Scientist: The target is a bacterial HTH luxR-type domain-containing protein: MQRPKLADAYARLTRRERQVLAWVAEGKTNAEIGHILETSTRTIAKHLEHIFEKLGVESRTAAARVVFEMRPKRDGRSRNPRKGSTRKRRP

The starting antibody Fv, with each chain numbered sequentially, is: VH: QVQLVQSGAEVKKPGSSVKVSCKSSGGGILMTVISWVRQAPGQGLDWMGGIIAVDGQTAYAQKFQGRVTISADIFSNTAYMELNSLTSEDTAVYFCARRPLGLDDYGMDVWGQGTTVTVSS VL: QSALTQPPAVSGTPGQRVTISCSGSDSIFGSNYINWYQQFPGTAPKLLIYSNNKRPSVVPDRFSGSKSGTSASLAISGLQSEDEAEYYCAATGRNSPYAVFGGGTQLTVL

Folding the sequences together gives this model.
Amino acid sequence: MQRPKLADAYARLTRRERQVLAWVAEGKTNAEIGHILETSTRTIAKHLEHIFEKLGVESRTAAARVVFEMRPKRDGRSRNPRKGSTRKRRP
Amino acid sequence: QVQLVQSGAEVKKPGSSVKVSCKSSGGGILMTVISWVRQAPGQGLDWMGGIIAVDGQTAYAQKFQGRVTISADIFSNTAYMELNSLTSEDTAVYFCARRPLGLDDYGMDVWGQGTTVTVSS
Amino acid sequence: QSALTQPPAVSGTPGQRVTISCSGSDSIFGSNYINWYQQFPGTAPKLLIYSNNKRPSVVPDRFSGSKSGTSASLAISGLQSEDEAEYYCAATGRNSPYAVFGGGTQLTVL
């Protein structure tokens, strides 16, 4: 299953779909996005269905990852070799 | 901490064009409006236009309509302002500033350092 | 001629409270939020007040903003010599690319 090129898939999103996707990546709920964009929760859910189809993804988490992958790449020589973490207690 | 870094000063001849860049570091431009504001010597702030980076929606001040183009490249985290048909009256410092999107109206909380454009023969 | 009107100059003495006014049309004030900016010569503007009356955490609480009808005010209490600067009001809409600035007010600290 091949995913469309990220830039091409993003280009197929409408202006409203781009806004919805970006707020999903910010961790907003459909109700919160509806409030921000002054529309209903149901309308947001409909946009997300179209976004998932256009991006070739199956979940909100996968859709949010598309936004993360659009971020500018860090300097190519900069790979932080993460040493072992001293503590793993994460809520 | 977010910073906006603009391209360097330019000296231009009348009739030419200038394109100023505004690169964000420490944060993305995606969920922001990038605004362009100029200030001629001894004068106030003059809003030229802005772009909602996530969807490309623009607005321009009427006095610049037809001469200015504002764009954003979310992949390079950079916004651009191009001003055409320059005259000496376009000599100014050109600022970019970001304004976050969201549930509130957040002001322009980060400004670039300014780019001096001098238009002379 | 700015869509937002500010007095061109105001003055005060150290320790005083001064206000800077900003007025505009019903349409500007009915649809938009008022921000305030401080600018020192040769530098970029700095945000003081957003959303009519909210202050970024780095801005001292002696700066305050208000909006009523078609008028807005920036108040500076405990005036200090370092407050001598140009001050601008601006109107912006939530999630809109539009903005407009007032003509600016030079504050002189005597």

Colleague: Every structure and outcome here comes from a computer prediction, and none has been confirmed by experiment.

Scientist: What happens with heavy Gly28 to Trp, in CDR-H1?

Colleague: It scores far above the start and becomes the working design. Glycine has no stable contact with the target, whereas tryptophan lies against target Val67, Met70, Arg71 and Pro72, where a helix gives way to a loop. Its broad ring probably covers nonpolar surface that glycine cannot reach.

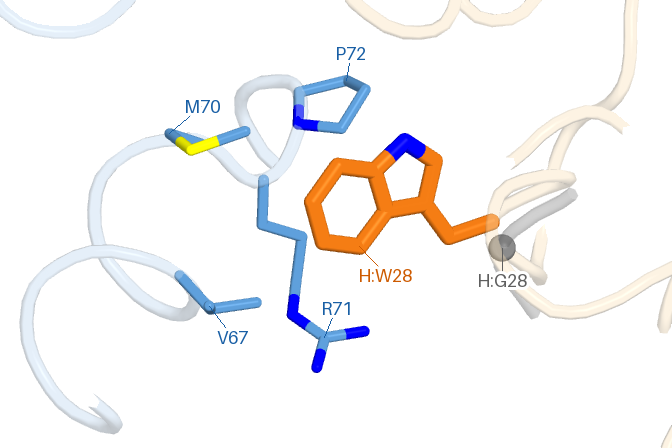
Heavy Gly28 to Trp, with the old residue in gray, the new in orange, and target Val67, Met70, Arg71 and Pro72 in blue. In every panel, a dashed line is a polar contact in that particular model; some don't hold up in repeat predictions, and the text doesn't count them.

Scientist: And light Asn95 to Arg, in CDR-L3?

Colleague: That is expected to hurt, so it is dropped. Asparagine only grazes target Ile36. Arginine forms a salt bridge with target Glu38, but the binder shifts and light Arg94 loses its own bridge to that glutamate. The new charge pair seems merely to replace an existing one.

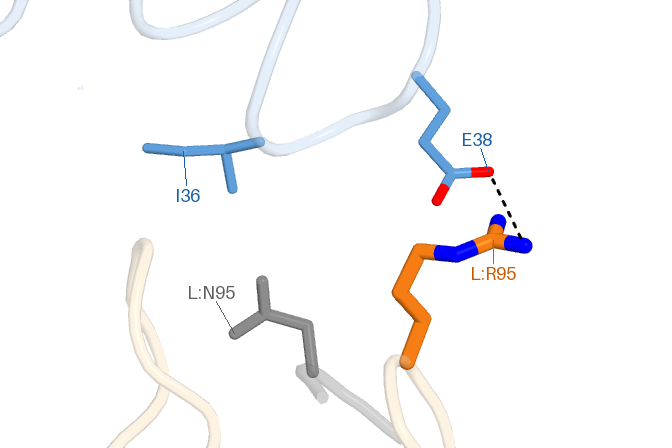
Light Asn95 to Arg, with target Ile36 and Glu38.

Scientist: What about light Ile34 to Val, in CDR-L1?

Colleague: It scores about level with the working design, which keeps isoleucine. Neither residue makes lasting contact with the target, so trimming one carbon presumably leaves the interface alone.

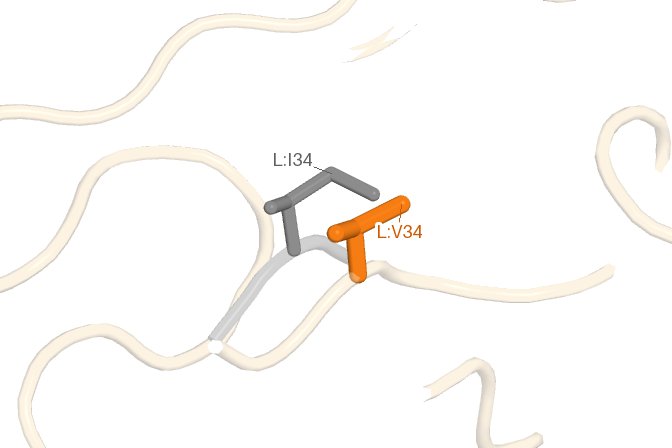
Light Ile34 to Val, with no target residue near enough to draw.

Scientist: The next round combines heavy Leu30 to Ile, Asp55 to Ser and Leu101 to Pro, one in each heavy CDR. How does it fare?

Colleague: It scores far below the working design and is discarded. Beforehand, heavy Leu30 touches target Ala22, heavy Asp55 hydrogen-bonds to target Arg15 and Gln19, and heavy Leu101 rests on target Trp23. The variant cannot be placed reliably on the target, so its contacts are unknown, and this round cannot single out a cause.

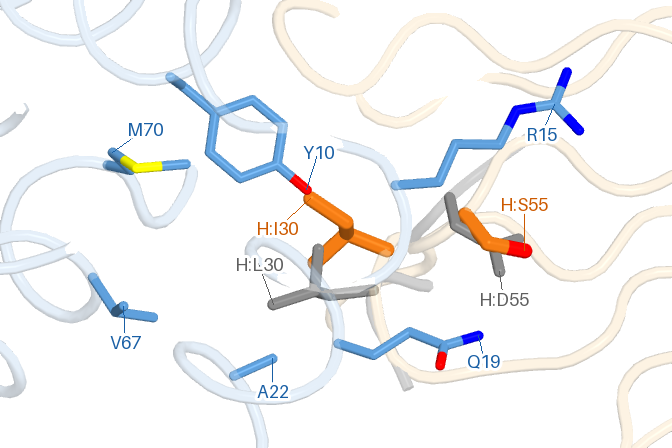
Heavy Leu30 to Ile and Asp55 to Ser, laid onto the earlier pose, with target Tyr10, Arg15, Gln19 and Ala22.

Scientist: How does light Asn95 to Lys do?

Colleague: Lysine is expected to hurt, and asparagine stays. Both only brush target Ile36, so the contacts do not explain the drop.

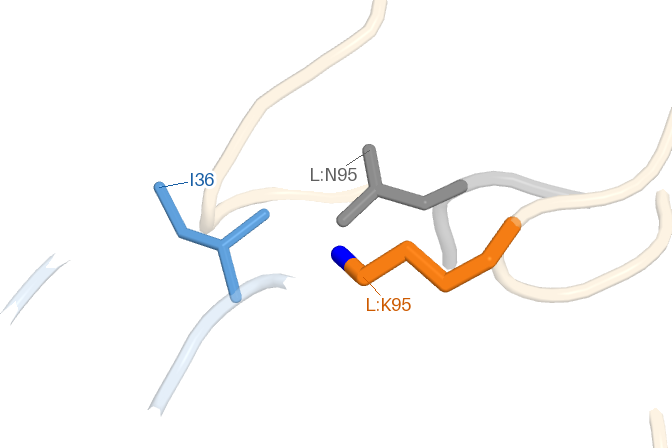
Light Asn95 to Lys, with target Ile36.

Scientist: And heavy Leu101 to Pro by itself?

Colleague: Alone, it scores far below the working design, so leucine remains. Proline hardly reaches target Trp23, whose ring leucine lies against, and heavy Leu30 also loses contact with target Ala22. A nonpolar side chain with leucine's reach appears important here, and proline may also distort CDR-H3. This substitution could account for much of the earlier triple's loss.

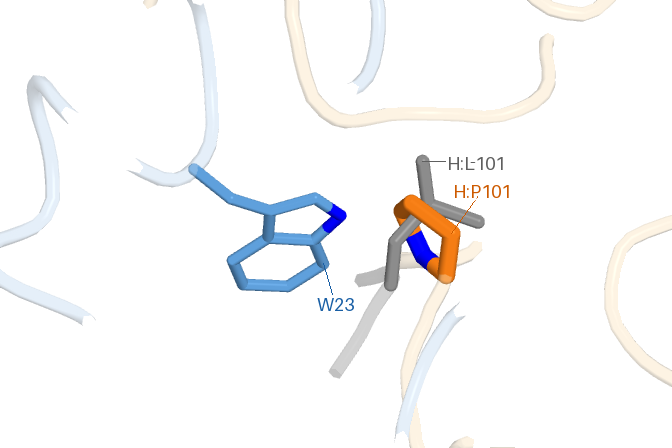
Heavy Leu101 to Pro, with target Trp23.

Scientist: What comes of heavy Leu30 to Phe, Arg99 to Gln and Leu103 to Phe together?

Colleague: The set is expected to help, and all three enter the working design. In CDR-H1, heavy Phe30 keeps leucine's contact with target Ala22 and adds Tyr10, Val67 and Met70. In CDR-H3, heavy Phe103 retains target His35 and Ile36 and adds Lys28 and Glu32. Heavy position 99 has no consistent target contact either way. The larger rings plausibly cover more surface, but no single substitution can take the credit.

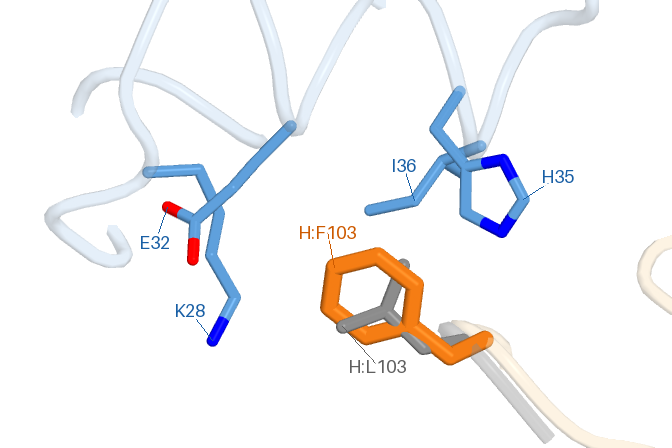
Heavy Leu103 to Phe, with target Lys28, Glu32, His35 and Ile36.

Scientist: What does light Asn95 to Ile do?

Colleague: It scores below the working design and is left out. Isoleucine, like asparagine, only skims target Ile36, while heavy Phe103 loses its contacts with target Lys28 and Glu32. Since charged and nonpolar replacements both fall short, asparagine may be supporting the local loop shape.

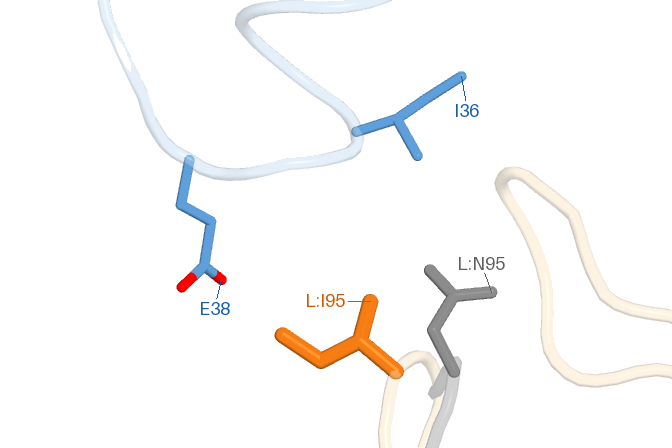
Light Asn95 to Ile, with target Ile36 and Glu38.

Scientist: How about heavy Met31 to Trp, Leu101 to Asn and Phe103 to Ile?

Colleague: Together they are expected to hurt badly, and none is kept. In CDR-H1, heavy Met31 sits against target Ala22 and Trp23; tryptophan instead hydrogen-bonds to the Ala22 backbone and leans on target Glu26 and Val67. Heavy Asn101 scarcely meets target Trp23, and heavy Ile103 keeps only target Ile36.

Farther off, heavy Phe75 gains target Leu6, but heavy Asp55 loses its backbone hydrogen bond with target Arg15, and light Arg94 loses its hydrogen bond to the target Ile36 backbone and its salt bridge with Glu38. Poorer packing around Trp23 would fit the proline result, though too much changes to isolate it.

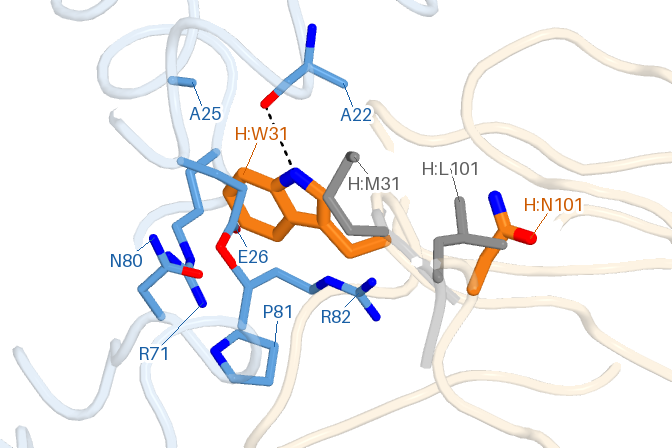
Heavy Met31 to Trp and Leu101 to Asn, with target residues including Ala22, Ala25, Glu26 and Arg71.

Scientist: What is the effect of heavy Asp55 to Gln, in CDR-H2?

Colleague: The variant scores below the working design, so aspartate stays. Glutamine still touches target Arg15 and Gln19 and hydrogen-bonds to the latter, but the backbone hydrogen bond with Arg15 disappears. A short, negatively charged side chain may fit better beside that arginine.

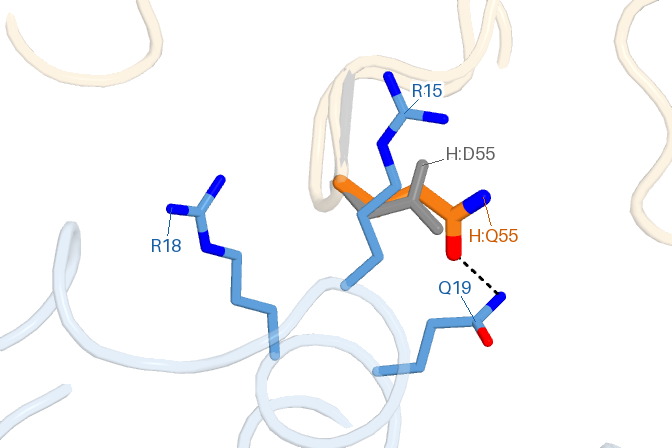
Heavy Asp55 to Gln, with target Arg15, Arg18 and Gln19.

Scientist: And heavy Phe30 to Ile?

Colleague: It is expected to make little difference, and the working design retains phenylalanine. The ring contacts target Tyr10, Ala22, Val67 and Met70, whereas isoleucine just grazes the first two. Heavy Phe75, in the framework, picks up target Leu6, which might compensate. Either way, the ring seems dispensable despite its wide reach.

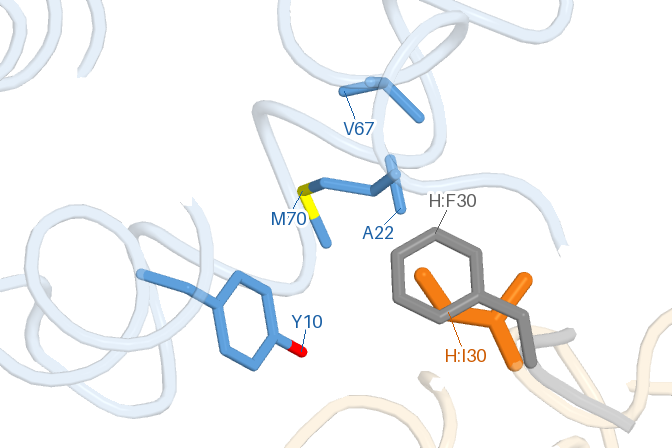
Heavy Phe30 to Ile, with target Tyr10, Ala22, Val67 and Met70.

Scientist: Where does a round of heavy Phe30 to Tyr, Val54 to Gly and Gln57 to Arg land?

Colleague: It scores far below the working design and is set aside. Before the change, heavy Val54 in CDR-H2 has a backbone hydrogen bond with target Tyr10 and rests against Arg18, while heavy Gln57 only brushes target Arg15. No dependable arrangement emerges afterward. Glycine might loosen the loop, or tyrosine's hydroxyl might suit the nonpolar patch poorly, but these are guesses.

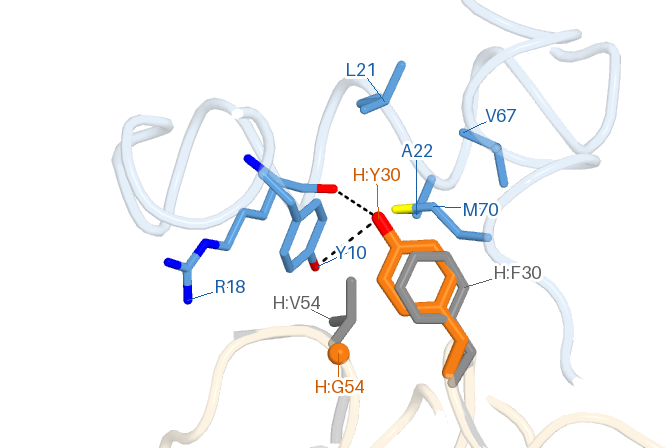
Heavy Phe30 to Tyr and Val54 to Gly, with target Tyr10, Arg18, Leu21, Ala22, Val67 and Met70.

Scientist: What about heavy Phe30 to Arg and Asp55 to Asn, with light Arg94 to Lys?

Colleague: That combination is expected to hurt greatly and is not adopted. Its position on the target is too uncertain to read contacts. It puts a charge where heavy Phe30 meets mostly nonpolar residues, removes the negative charge beside target Arg15, and alters the partner of target Ile36 and Glu38. Any of these could contribute.

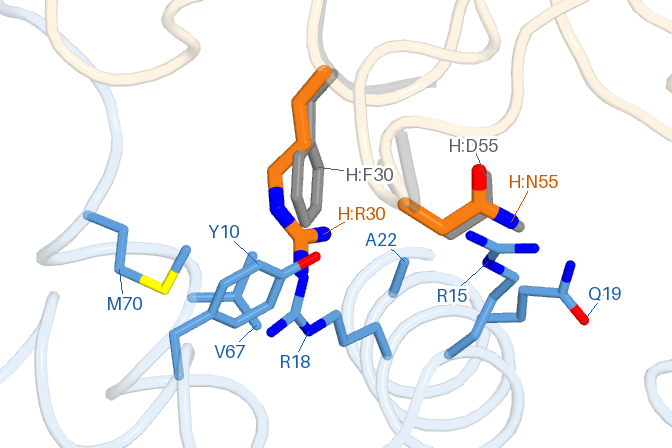
Heavy Phe30 to Arg and Asp55 to Asn, laid onto the earlier pose, with target Tyr10, Arg15, Gln19 and Ala22.

Scientist: And heavy Phe30 to Ile and Met31 to Trp, with light Arg94 to Asn?

Colleague: This scores far below the working design, which stays unchanged. Again there is no trustworthy placement. Because heavy Ile30 alone is tolerated, suspicion falls on the added bulk at heavy 31, near target Ala22 and Trp23, on the lost positive charge facing target Glu38, or on the combination.

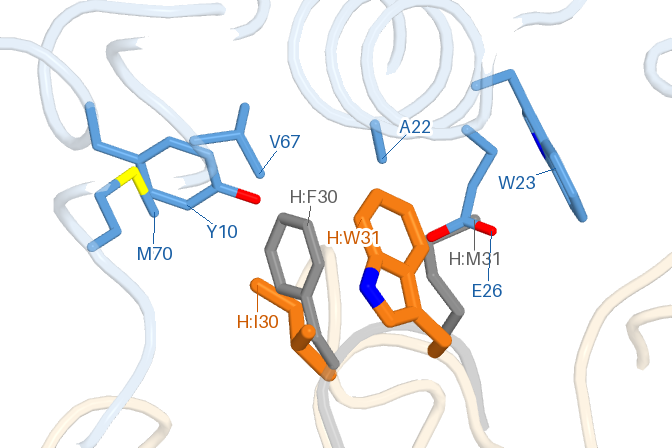
Heavy Met31 to Trp and Phe30 to Ile, laid onto the earlier pose, with target Tyr10, Ala22, Trp23 and Glu26.

Scientist: How do heavy Trp28 to Asp and Phe30 to Met fare alongside light Arg94 to Lys?

Colleague: They are expected to hurt severely, so all are dropped. Heavy Asp28 trades tryptophan's broad packing for a salt bridge with target Arg71. Heavy Met30 keeps target Ala22 and Val67 but loses Tyr10 and Met70. Light Lys94 makes neither of arginine's bonds and hardly reaches target Glu38, and heavy Phe103 loses target Lys28. The new charge pair apparently cannot offset these combined losses.

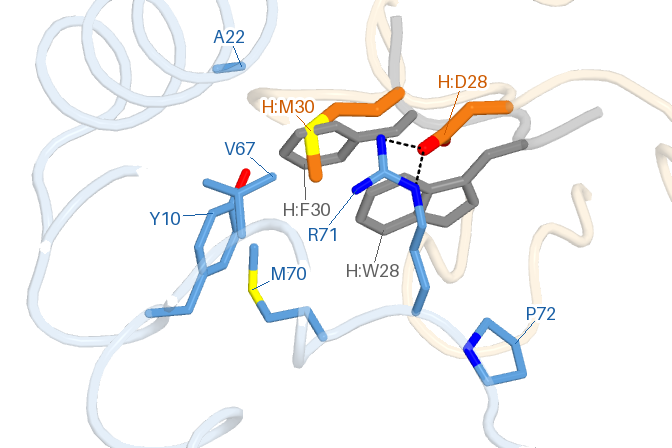
Heavy Phe30 to Met and Trp28 to Asp, with target Tyr10, Ala22, Val67, Met70, Arg71 and Pro72.

Scientist: What does heavy Trp28 to Ser do?

Colleague: Serine scores far below tryptophan, which stays. The contacts with target Val67, Met70, Arg71 and Pro72 vanish, although heavy Met31 gains one with target Glu26. Serine, like glycine, is probably too small to cover that patch.

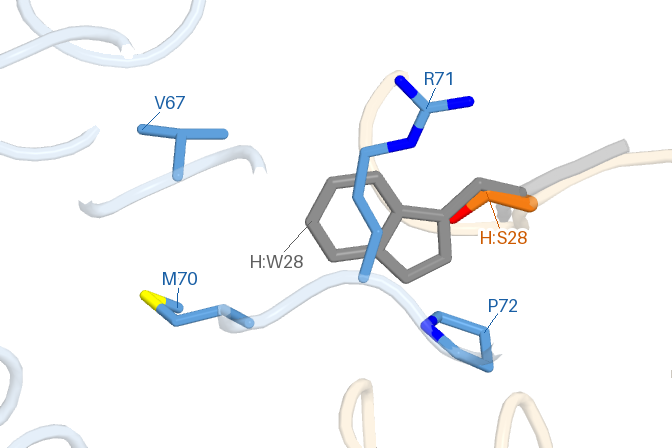
Heavy Trp28 to Ser, with target Val67, Met70, Arg71 and Pro72.

Scientist: Which design is best overall?

Colleague: The one carrying heavy Gly28 to Trp, Leu30 to Phe, Arg99 to Gln and Leu103 to Phe. It scores far above the start, and its interface is predicted with confidence. Its sequence is: VH: QVQLVQSGAEVKKPGSSVKVSCKSSGGWIFMTVISWVRQAPGQGLDWMGGIIAVDGQTAYAQKFQGRVTISADIFSNTAYMELNSLTSEDTAVYFCARQPLGFDDYGMDVWGQGTTVTVSS VL: QSALTQPPAVSGTPGQRVTISCSGSDSIFGSNYINWYQQFPGTAPKLLIYSNNKRPSVVPDRFSGSKSGTSASLAISGLQSEDEAEYYCAATGRNSPYAVFGGGTQLTVL

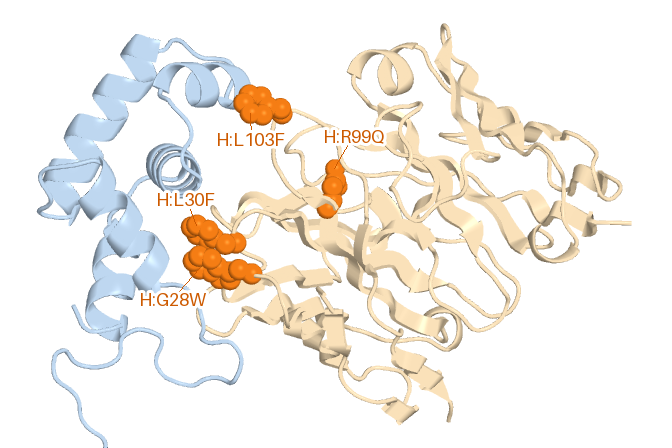
The whole final complex, with the target pale blue, the binder pale orange and the side chains that differ from the start as orange spheres.

Scientist: So what does this target want from a binder?

Colleague: The predictions favor broad nonpolar packing by the heavy chain. The clearest cases are a large aromatic at heavy 28, over target Val67, Met70, Arg71 and Pro72, and leucine at heavy 101, against target Trp23. Heavy 30 accepts phenylalanine or isoleucine. Methionine at heavy 31, beside target Ala22 and Trp23, and phenylalanine at heavy 103, by target His35 and Ile36, also look suitable, though their evidence comes from combined substitutions.

Among polar contacts, the predictions favor aspartate at heavy 55, facing target Arg15 and Gln19, and, less certainly, arginine at light 94, facing target Ile36 and Glu38. Heavy Val54 and the heavy framework residues Ile74, Phe75 and Asn77 complete the modelled interface, but none is varied alone.

They argue against small residues at heavy 28, proline at heavy 101, glutamine at heavy 55, and arginine, lysine or isoleucine in place of light Asn95. Nor do they reward a new salt bridge that arrives at the cost of existing contacts.